# Minibinder mutations against aminoacrylate peracid reductase RutC

Target sequence, RutC: MARQIVFTPKAAKPPATYSQAVKAAGLVFVSGTAPTDPITGALSGSTIQDQTRQCLANIQAILEEAGSSLDKIVSATVVLADEDDFAGMNEEWLKWFPSNPPARQGAKLPVRIPGLKVSIAAIAEA

Starting binder, an 84-residue helical minibinder: GDNEEEEAYLAEQLEFFAGYSIEELEEVAAAMEEALEELKEELEELKADEEADEDDIEFIKIQIEQLALPFLALMLVLEKKKAQ

Here is the predicted structure of the unmutated complex.
């Protein structure tokens, strides 16, 4: 099945090594999305809440470009550099998903990128 | 515990994919597998490149993890549907 590449300048520019998202098999696969400000190219803020907000804003823009939306997310995978940031991440998350949240799983892997606290990947209906 | 959270996530995936046929799920799995193979190939190319940015290597490792986890869940969903 042919894959369709998704790109928007309204979200963080991806590295050359992978796309912001791909559409395949009736779904949108949003790559792990860093909390990078799409205008400045820098990490957005120093708190877990700021970075979670920016990740979700970037994902929203990517999904909208793909013809989808945040409320169509069926699976989210959240990576935290520091497990102590779970509560702060969840505080911001609940503002974006106050009801009917997507299924979410987490990984607590070491992240060696300076200043990066969180990355969020998502799978949504197309 | 951790098993309860993993079971809840899997149950939600089973519920969402309940309307998918086995063939449709196999198409999703194939798309994810192809994407994972491409990421793994790119990772090996970056690791062999003495000029590669270490951050790019770490970002690809994160991508592989964040796609592999939902892929494993999908394969469990597919296995359960085939057993019925």
């Amino acid at each position: 099945m042919a894959r369709q590449i998704v790109f928007t300048p309204k979200a963080a520019k991806p590295p050359a090594t992978y796309s912001q998202a791909v559409k395949a098999a009736g779904l949108v696969f949003v790559s792990g999305t860093a909390p990078t400000d799409p205008i400045t190219g820098a990490l957005s803020g120093s708190t877990i809440q700021d970075q979670t907000r920016q990740c979700l804003a970037n994902i929203q823009a990517i999904l909208e470009e793909a013809g989808s939306s945040l409320d169509k997310i069926v699976s989210a995978t959240v990576v935290l550099a520091d497990e102590d940031d779970f509560a702060g991440m969840n505080e911001e998350w609940l503002k974006w998903f106050p009801s009917n949240p997507p299924a979410r799983q987490g990984a607590k892997l070491p992240v060696r990128i300076p200043g990066l606290k969180v990355s969020i990947a998502a799978i949504a209906e197309a | 515990g951790d098993n309860e959270e993993e079971e809840a996530y899997l149950a939600e995936q089973l519920e969402f994919f309940a309307g998918y046929s086995i063939e449709e799920l196999e198409e999703v799995a194939a798309a994810m597998e192809e994407a994972l193979e491409e990421l793994k190939e790119e990772l090996e190319e970056l690791k062999a490149d003495e000029e590669a940015d270490e951050d790019d290597i770490e970002f690809i490792k994160i991508q592989i993890e964040q796609l592999a986890l939902p892929f494993l869940a999908l394969m469990l969903v597919l296995e359960k549907k085939k057993a019925q």

The site covered a face of the target's β-sheet and nearby loops. Binder helix 1 lay near target V74, S75 and A103–Q105, helix 2 near target R3, T17 and A25–F29, and helix 3 ran from target Y18 and I113 across to T77 and I123.

All structures and outcomes here came from prediction, with no laboratory measurement behind them. Each trial mutated the parent sequence, meaning the best binder up to that point, and was compared with it.

## Trial 1: Y9V/Q66E

Binder Y9 hydrogen-bonded to target S75 and Q105 and lay against A103 and R104. Binder Q66 hydrogen-bonded to target S119 and the T77 backbone. With Y9V/Q66E in place, the binder appeared to underperform the parent sequence badly in prediction. No reliable complex emerged. Valine lacks tyrosine's hydroxyl and glutamate lacks glutamine's donor group, so either could have been responsible.

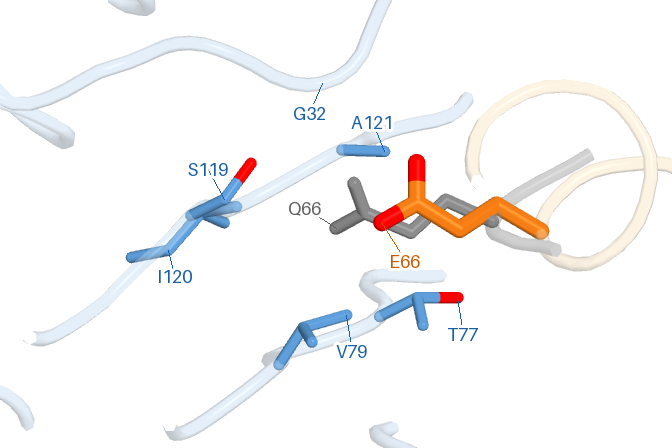
Binder Q66E near target T77, V79, S119 and A121, with the old side chain gray, the new one orange and target residues blue. The close-ups each come from a single predicted structure, whose polar contacts are dashed; the text goes by what most predictions agree on, which may be fewer bonds.

## Trial 2: F16R/E54Q

Binder F16 rested against target V74 and E125, while binder E54 had no consistent partner. Here F16R/E54Q sharply lowered predicted binding. The binder could not be placed with confidence. Losing the ring beside target V74 was a plausible cause, though the mutations were not separated.

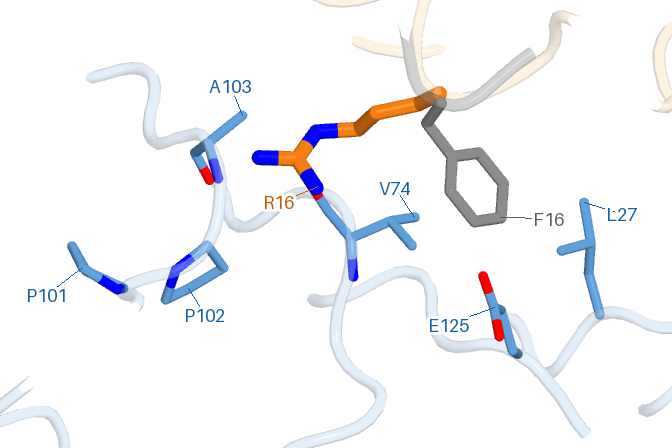
Binder F16R near target L27, V74, A103 and E125.

## Trial 3: Y9S/Q66M

This pair changed binder Y9, beside target S75 and Q105, and binder Q66, beside target T77 and S119. The likely effect of Y9S/Q66M was that binding got much weaker. The docking was uncertain. Serine probably lacked tyrosine's reach, and methionine could not replace the amide's hydrogen bonds.

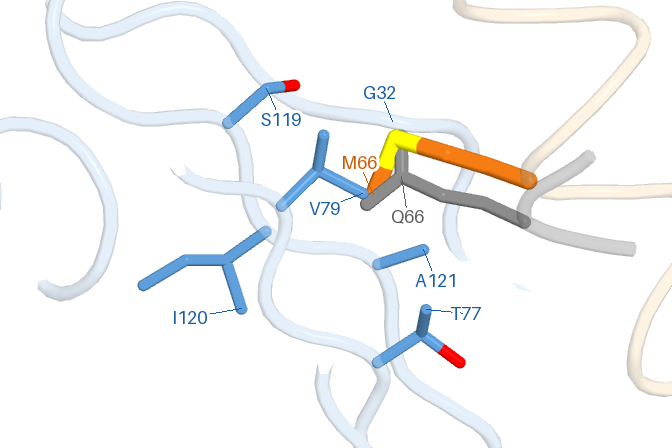
Binder Q66M near target T77, V79, S119 and A121.

## Trial 4: E27L/Q66M

Binder E27 touched target A25, and binder Q66 made its hydrogen bonds next to target V79 and A121. The predicted effect of E27L/Q66M on binding was strongly negative. Again there was no dependable structure. Every variant lacking Q66 had fared poorly, suggesting that its amide mattered, but each carried a second mutation.

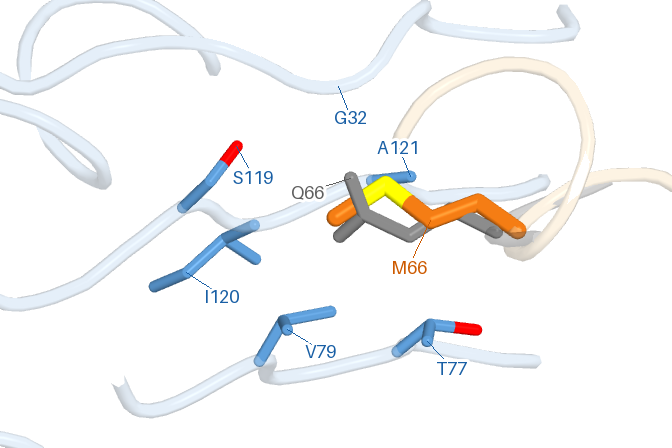
Binder Q66M among target G32, T77, S119 and I120.

## Trial 5: L69I

Binder L69, in helix 3, only grazed target T77, Q105 and A107. The computed binding outcome for L69I, relative to the parent sequence, was a large loss. The binding mode became uncertain, which such light contacts did not explain. Isoleucine branches at the β-carbon and may have fitted the helix less well.

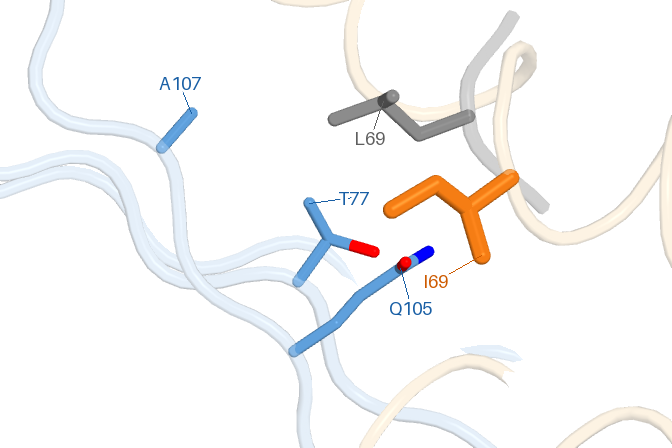
Binder L69I, overlaid on the parent sequence's pose, near target T77, Q105 and A107.

## Trial 6: E65F

Binder E65, also in helix 3, brushed target A107. With E65F in place, the binder was predicted to outbind the parent sequence. The ring settled against target V79, A107 and P110, a nonpolar patch that presumably suited phenylalanine better than a carboxylate. This variant became the parent sequence.

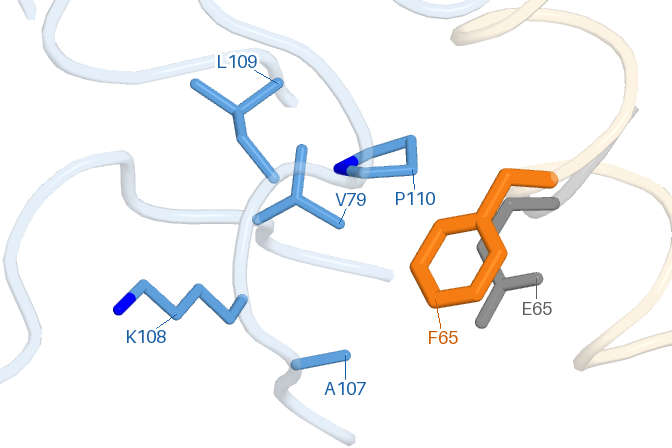
Binder E65F near target V79, A107 and P110.

## Trial 7: E12Q/L46M

Binder E12 lay against target A103, and binder L46 against target T17. Here E12Q/L46M kept predicted binding roughly steady. Both replacements retained those partners, as their similar sizes would suggest. Binder E5 gained a salt bridge to target R104, while binder F17 lost touch with target L27. The pair was not kept.

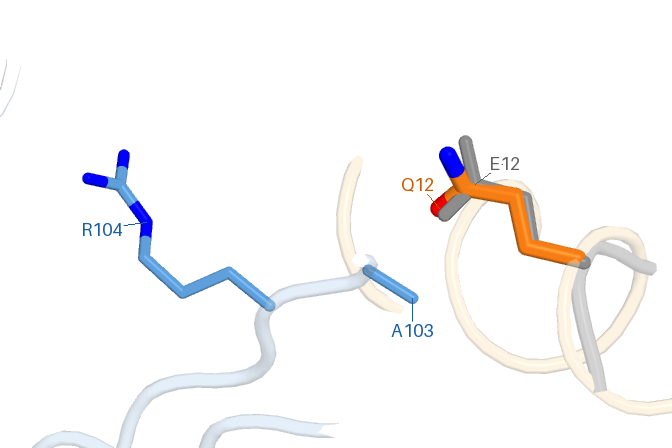
Binder E12Q near target A103 and R104.

## Trial 8: P70N

Binder P70, within helix 3, sat against target I123. The likely effect of P70N was that binding got far weaker. No trustworthy arrangement was found. Asparagine is a poor partner for isoleucine, and removing proline may also have altered a bend that fitted the helix to the sheet.

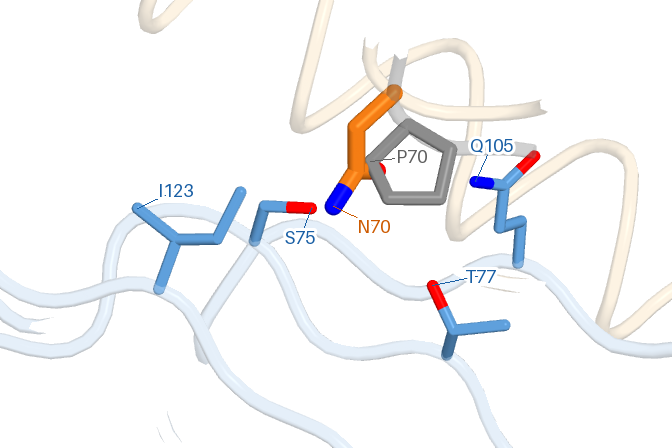
Binder P70N, overlaid on the parent sequence's pose, near target S75, T77, Q105 and I123.

## Trial 9: Q13Y/E38D

Binder Q13 hydrogen-bonded to the backbone of target V74, and binder E38 formed a salt bridge with target R3. The modelled effect of Q13Y/E38D on binding was heavily negative. Binder Y13 leaned on target S75 without the backbone bond, and the shorter D38 had no stable partner. Either missing polar link could have contributed.

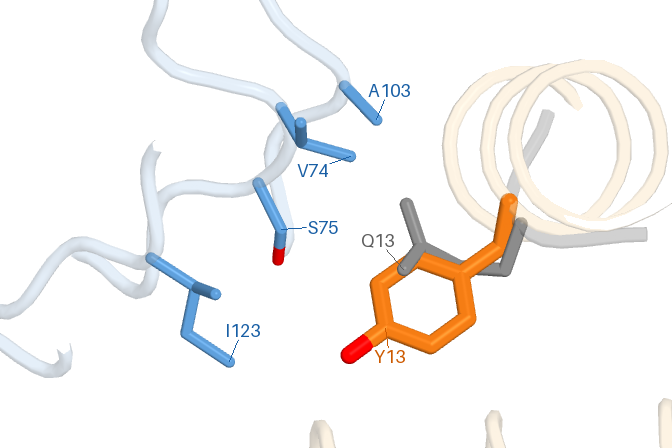
Binder Q13Y near target V74, S75, A103 and I123.

## Trial 10: A31M/L69T

Binder A31 made only glancing contact with target M1 and A24, and binder L69 now rested on target T77. The predicted binding outcome for A31M/L69T, against the parent sequence, was a loss. Binder M31 reached target A24 and F29, and T69 touched target T77 and Q105, but binder Y9 lost its hydrogen bond to target Q105. Threonine is β-branched like the isoleucine of trial 5, making it a suspect, though an unproven one.

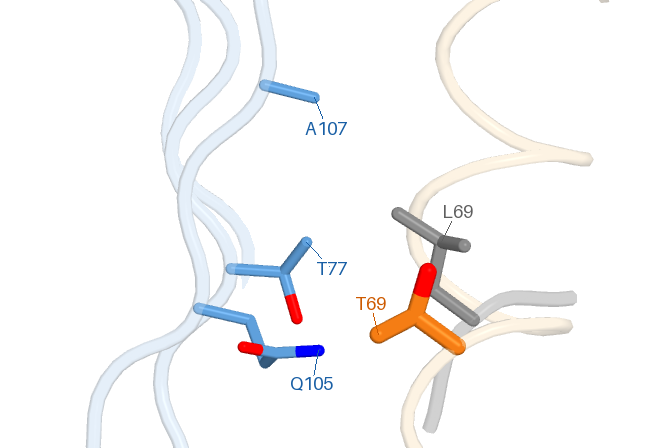
Binder L69T near target T77, Q105 and A107.

## Trial 11: E12Q/F59W

Binder E12 touched target A103, and binder F59 touched target I113. With E12Q/F59W in place, the modelled binder appeared to outbind the parent sequence. Binder Q12 stayed beside target A103, while W59 spread across target P15, A34, I113 and L116. The larger indole plausibly filled this hydrophobic space between loops better, although it was never tested alone. Both mutations were carried forward.

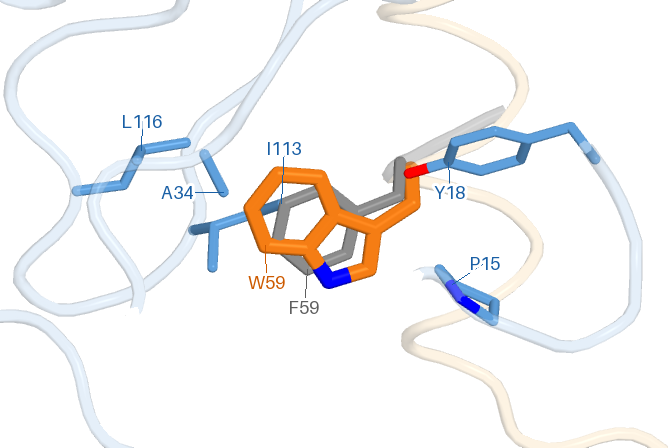
Binder F59W near target P15, Y18, A34, I113 and L116.

## Trial 12: Q63R

Binder Q63 hydrogen-bonded to target Y18 and the G32 backbone, and touched S31. Here Q63R greatly lowered predicted binding. Arginine kept the hydrogen bonds but left target S31. Binder L46, W59 and L69 also lost contact with target T17, P15 and T77, respectively. The longer, charged side chain may have shifted the binder's seating.

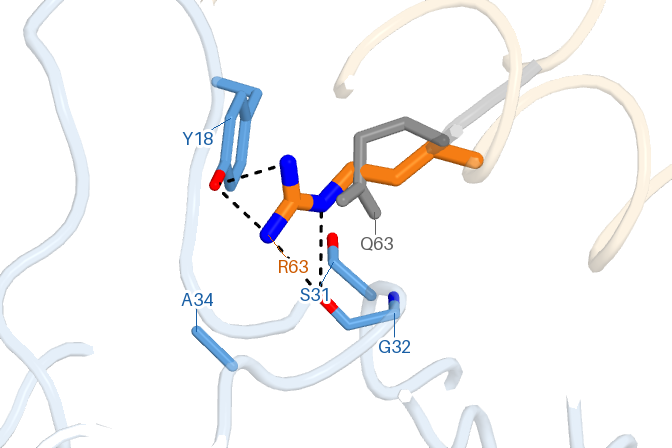
Binder Q63R near target Y18, S31, G32 and A34.

## Trial 13: F16Q

The ring of binder F16, in helix 1, spanned target V74 and E125. The likely effect of F16Q was that binding got much weaker. Glutamine still touched target V74 but no longer E125. A flexible polar side chain probably could not replace the broad, flat surface of the ring.

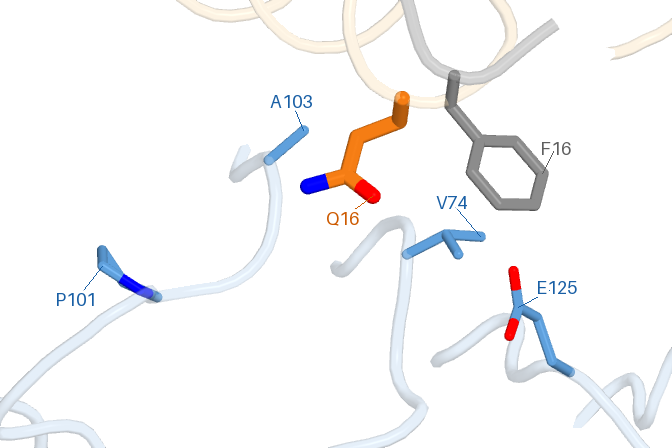
Binder F16Q near target V74, P101, A103 and E125.

## Trial 14: Y9V/F16V

Binder Y9 engaged target S75 and A103–Q105, while binder F16 covered target V74 and E125. The computed effect of Y9V/F16V on binding was strongly negative. Binder V9 retained only target Q105, without hydrogen bonding, and V16 only target V74. Binder Q13 traded its bond to the target V74 backbone for one to S75. Helix 1 had apparently lost much of its footing.

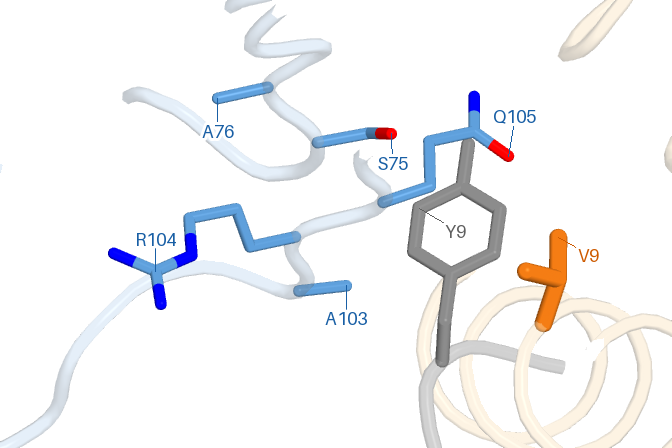
Binder Y9V near target S75, A103, R104 and Q105.

## Trial 15: A31K/P70N

Binder A31 skimmed target M1, A24 and A25, and binder P70 met target I123. The predicted binding outcome for A31K/P70N, compared with the parent sequence, was a large loss. The complex could not be modelled reliably. P70N had done the same alone, so little could be concluded about the lysine.

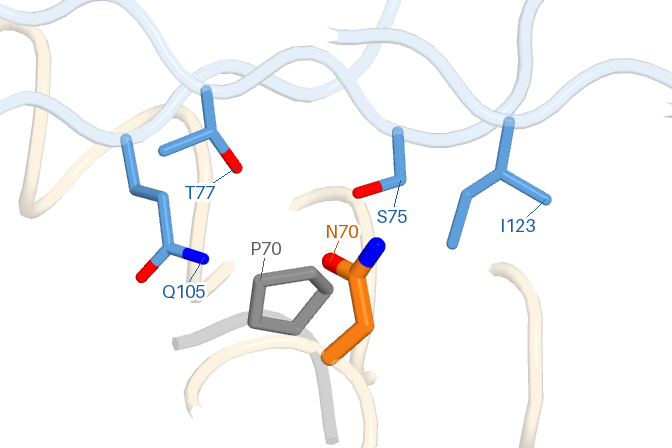
Binder P70N, overlaid on the parent sequence's pose, beside target T77, Q105 and I123.

## Trial 16: F16V

Binder F16, next to target V74 and E125, was changed this time with Y9 intact. With F16V in place, the binder was predicted to fall far short of the parent sequence. Valine reached target V74 but not E125. Together with the arginine and glutamine variants, this suggested a need for ring size and shape, beyond hydrophobicity alone.

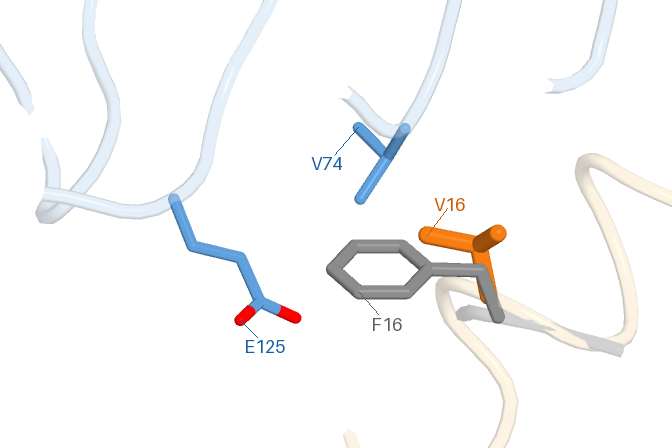
Binder F16V near target V74 and E125.

## Trial 17: A31I/A35M

In helix 2, binder A31 lightly touched target M1, A24 and A25, and binder A35 grazed target R3. Here A31I/A35M raised predicted binding. Binder I31 nestled against target M1, A24, A25 and F29, and M35 against target V22 and F29. These neighbors, a helical turn apart, probably buried nonpolar surface that the alanines had left open. Their separate contributions were unknown, and both were kept.

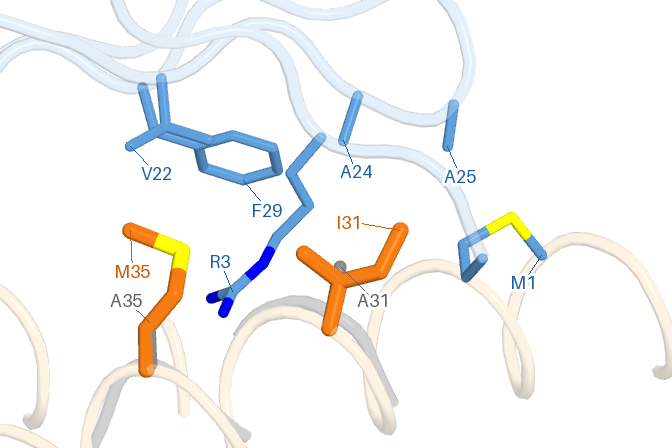
Binder A31I/A35M near target M1, R3, V22, A24, A25 and F29.

## Final design: E12Q/A31I/A35M/F59W/E65F

The trial 17 variant was the best overall, with a confidently modelled interface and far better predicted binding than the starting binder.

Final sequence: GDNEEEEAYLAQQLEFFAGYSIEELEEVAAIMEEMLEELKEELEELKADEEADEDDIEWIKIQIFQLALPFLALMLVLEKKKAQ

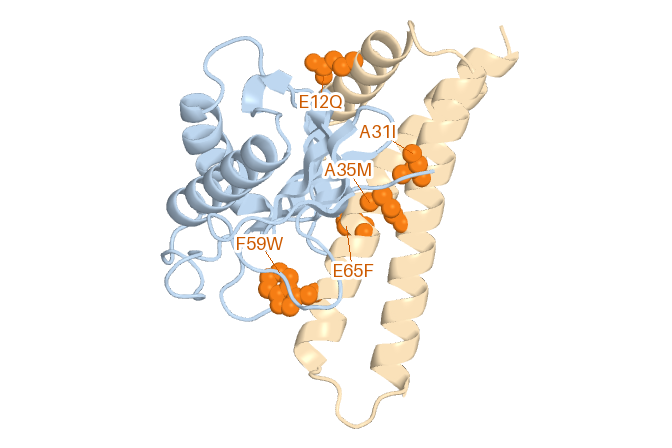
The final complex, with the target pale blue, the binder pale orange and side chains that differ from the start as orange spheres.

## What the predictions favored

The predictions favored large nonpolar binder side chains over three target patches: F65 on target V79, A107 and P110; W59 among target P15, A34, I113 and L116; and I31 with M35 around target F29. Only E65F was tested alone. Binder F16 against target V74 and E125, L69 beside target T77, and P70 against target I123 were best left unchanged.

The favored polar contacts were binder Y9 to target S75 and Q105, Q13 to the target V74 backbone, E38 to target R3, Q63 to target Y18 and G32, and Q66 to target T77 and S119. Except for Q63, the evidence for these came from paired mutations. Binder positions 12 and 46 tolerated the conservative changes tried.

The changes to avoid, by these predictions, were removing the aromatic rings at binder positions 9 and 16, arginine at 63, loss of the amide at 66, β-branched residues at 69 and asparagine in place of P70.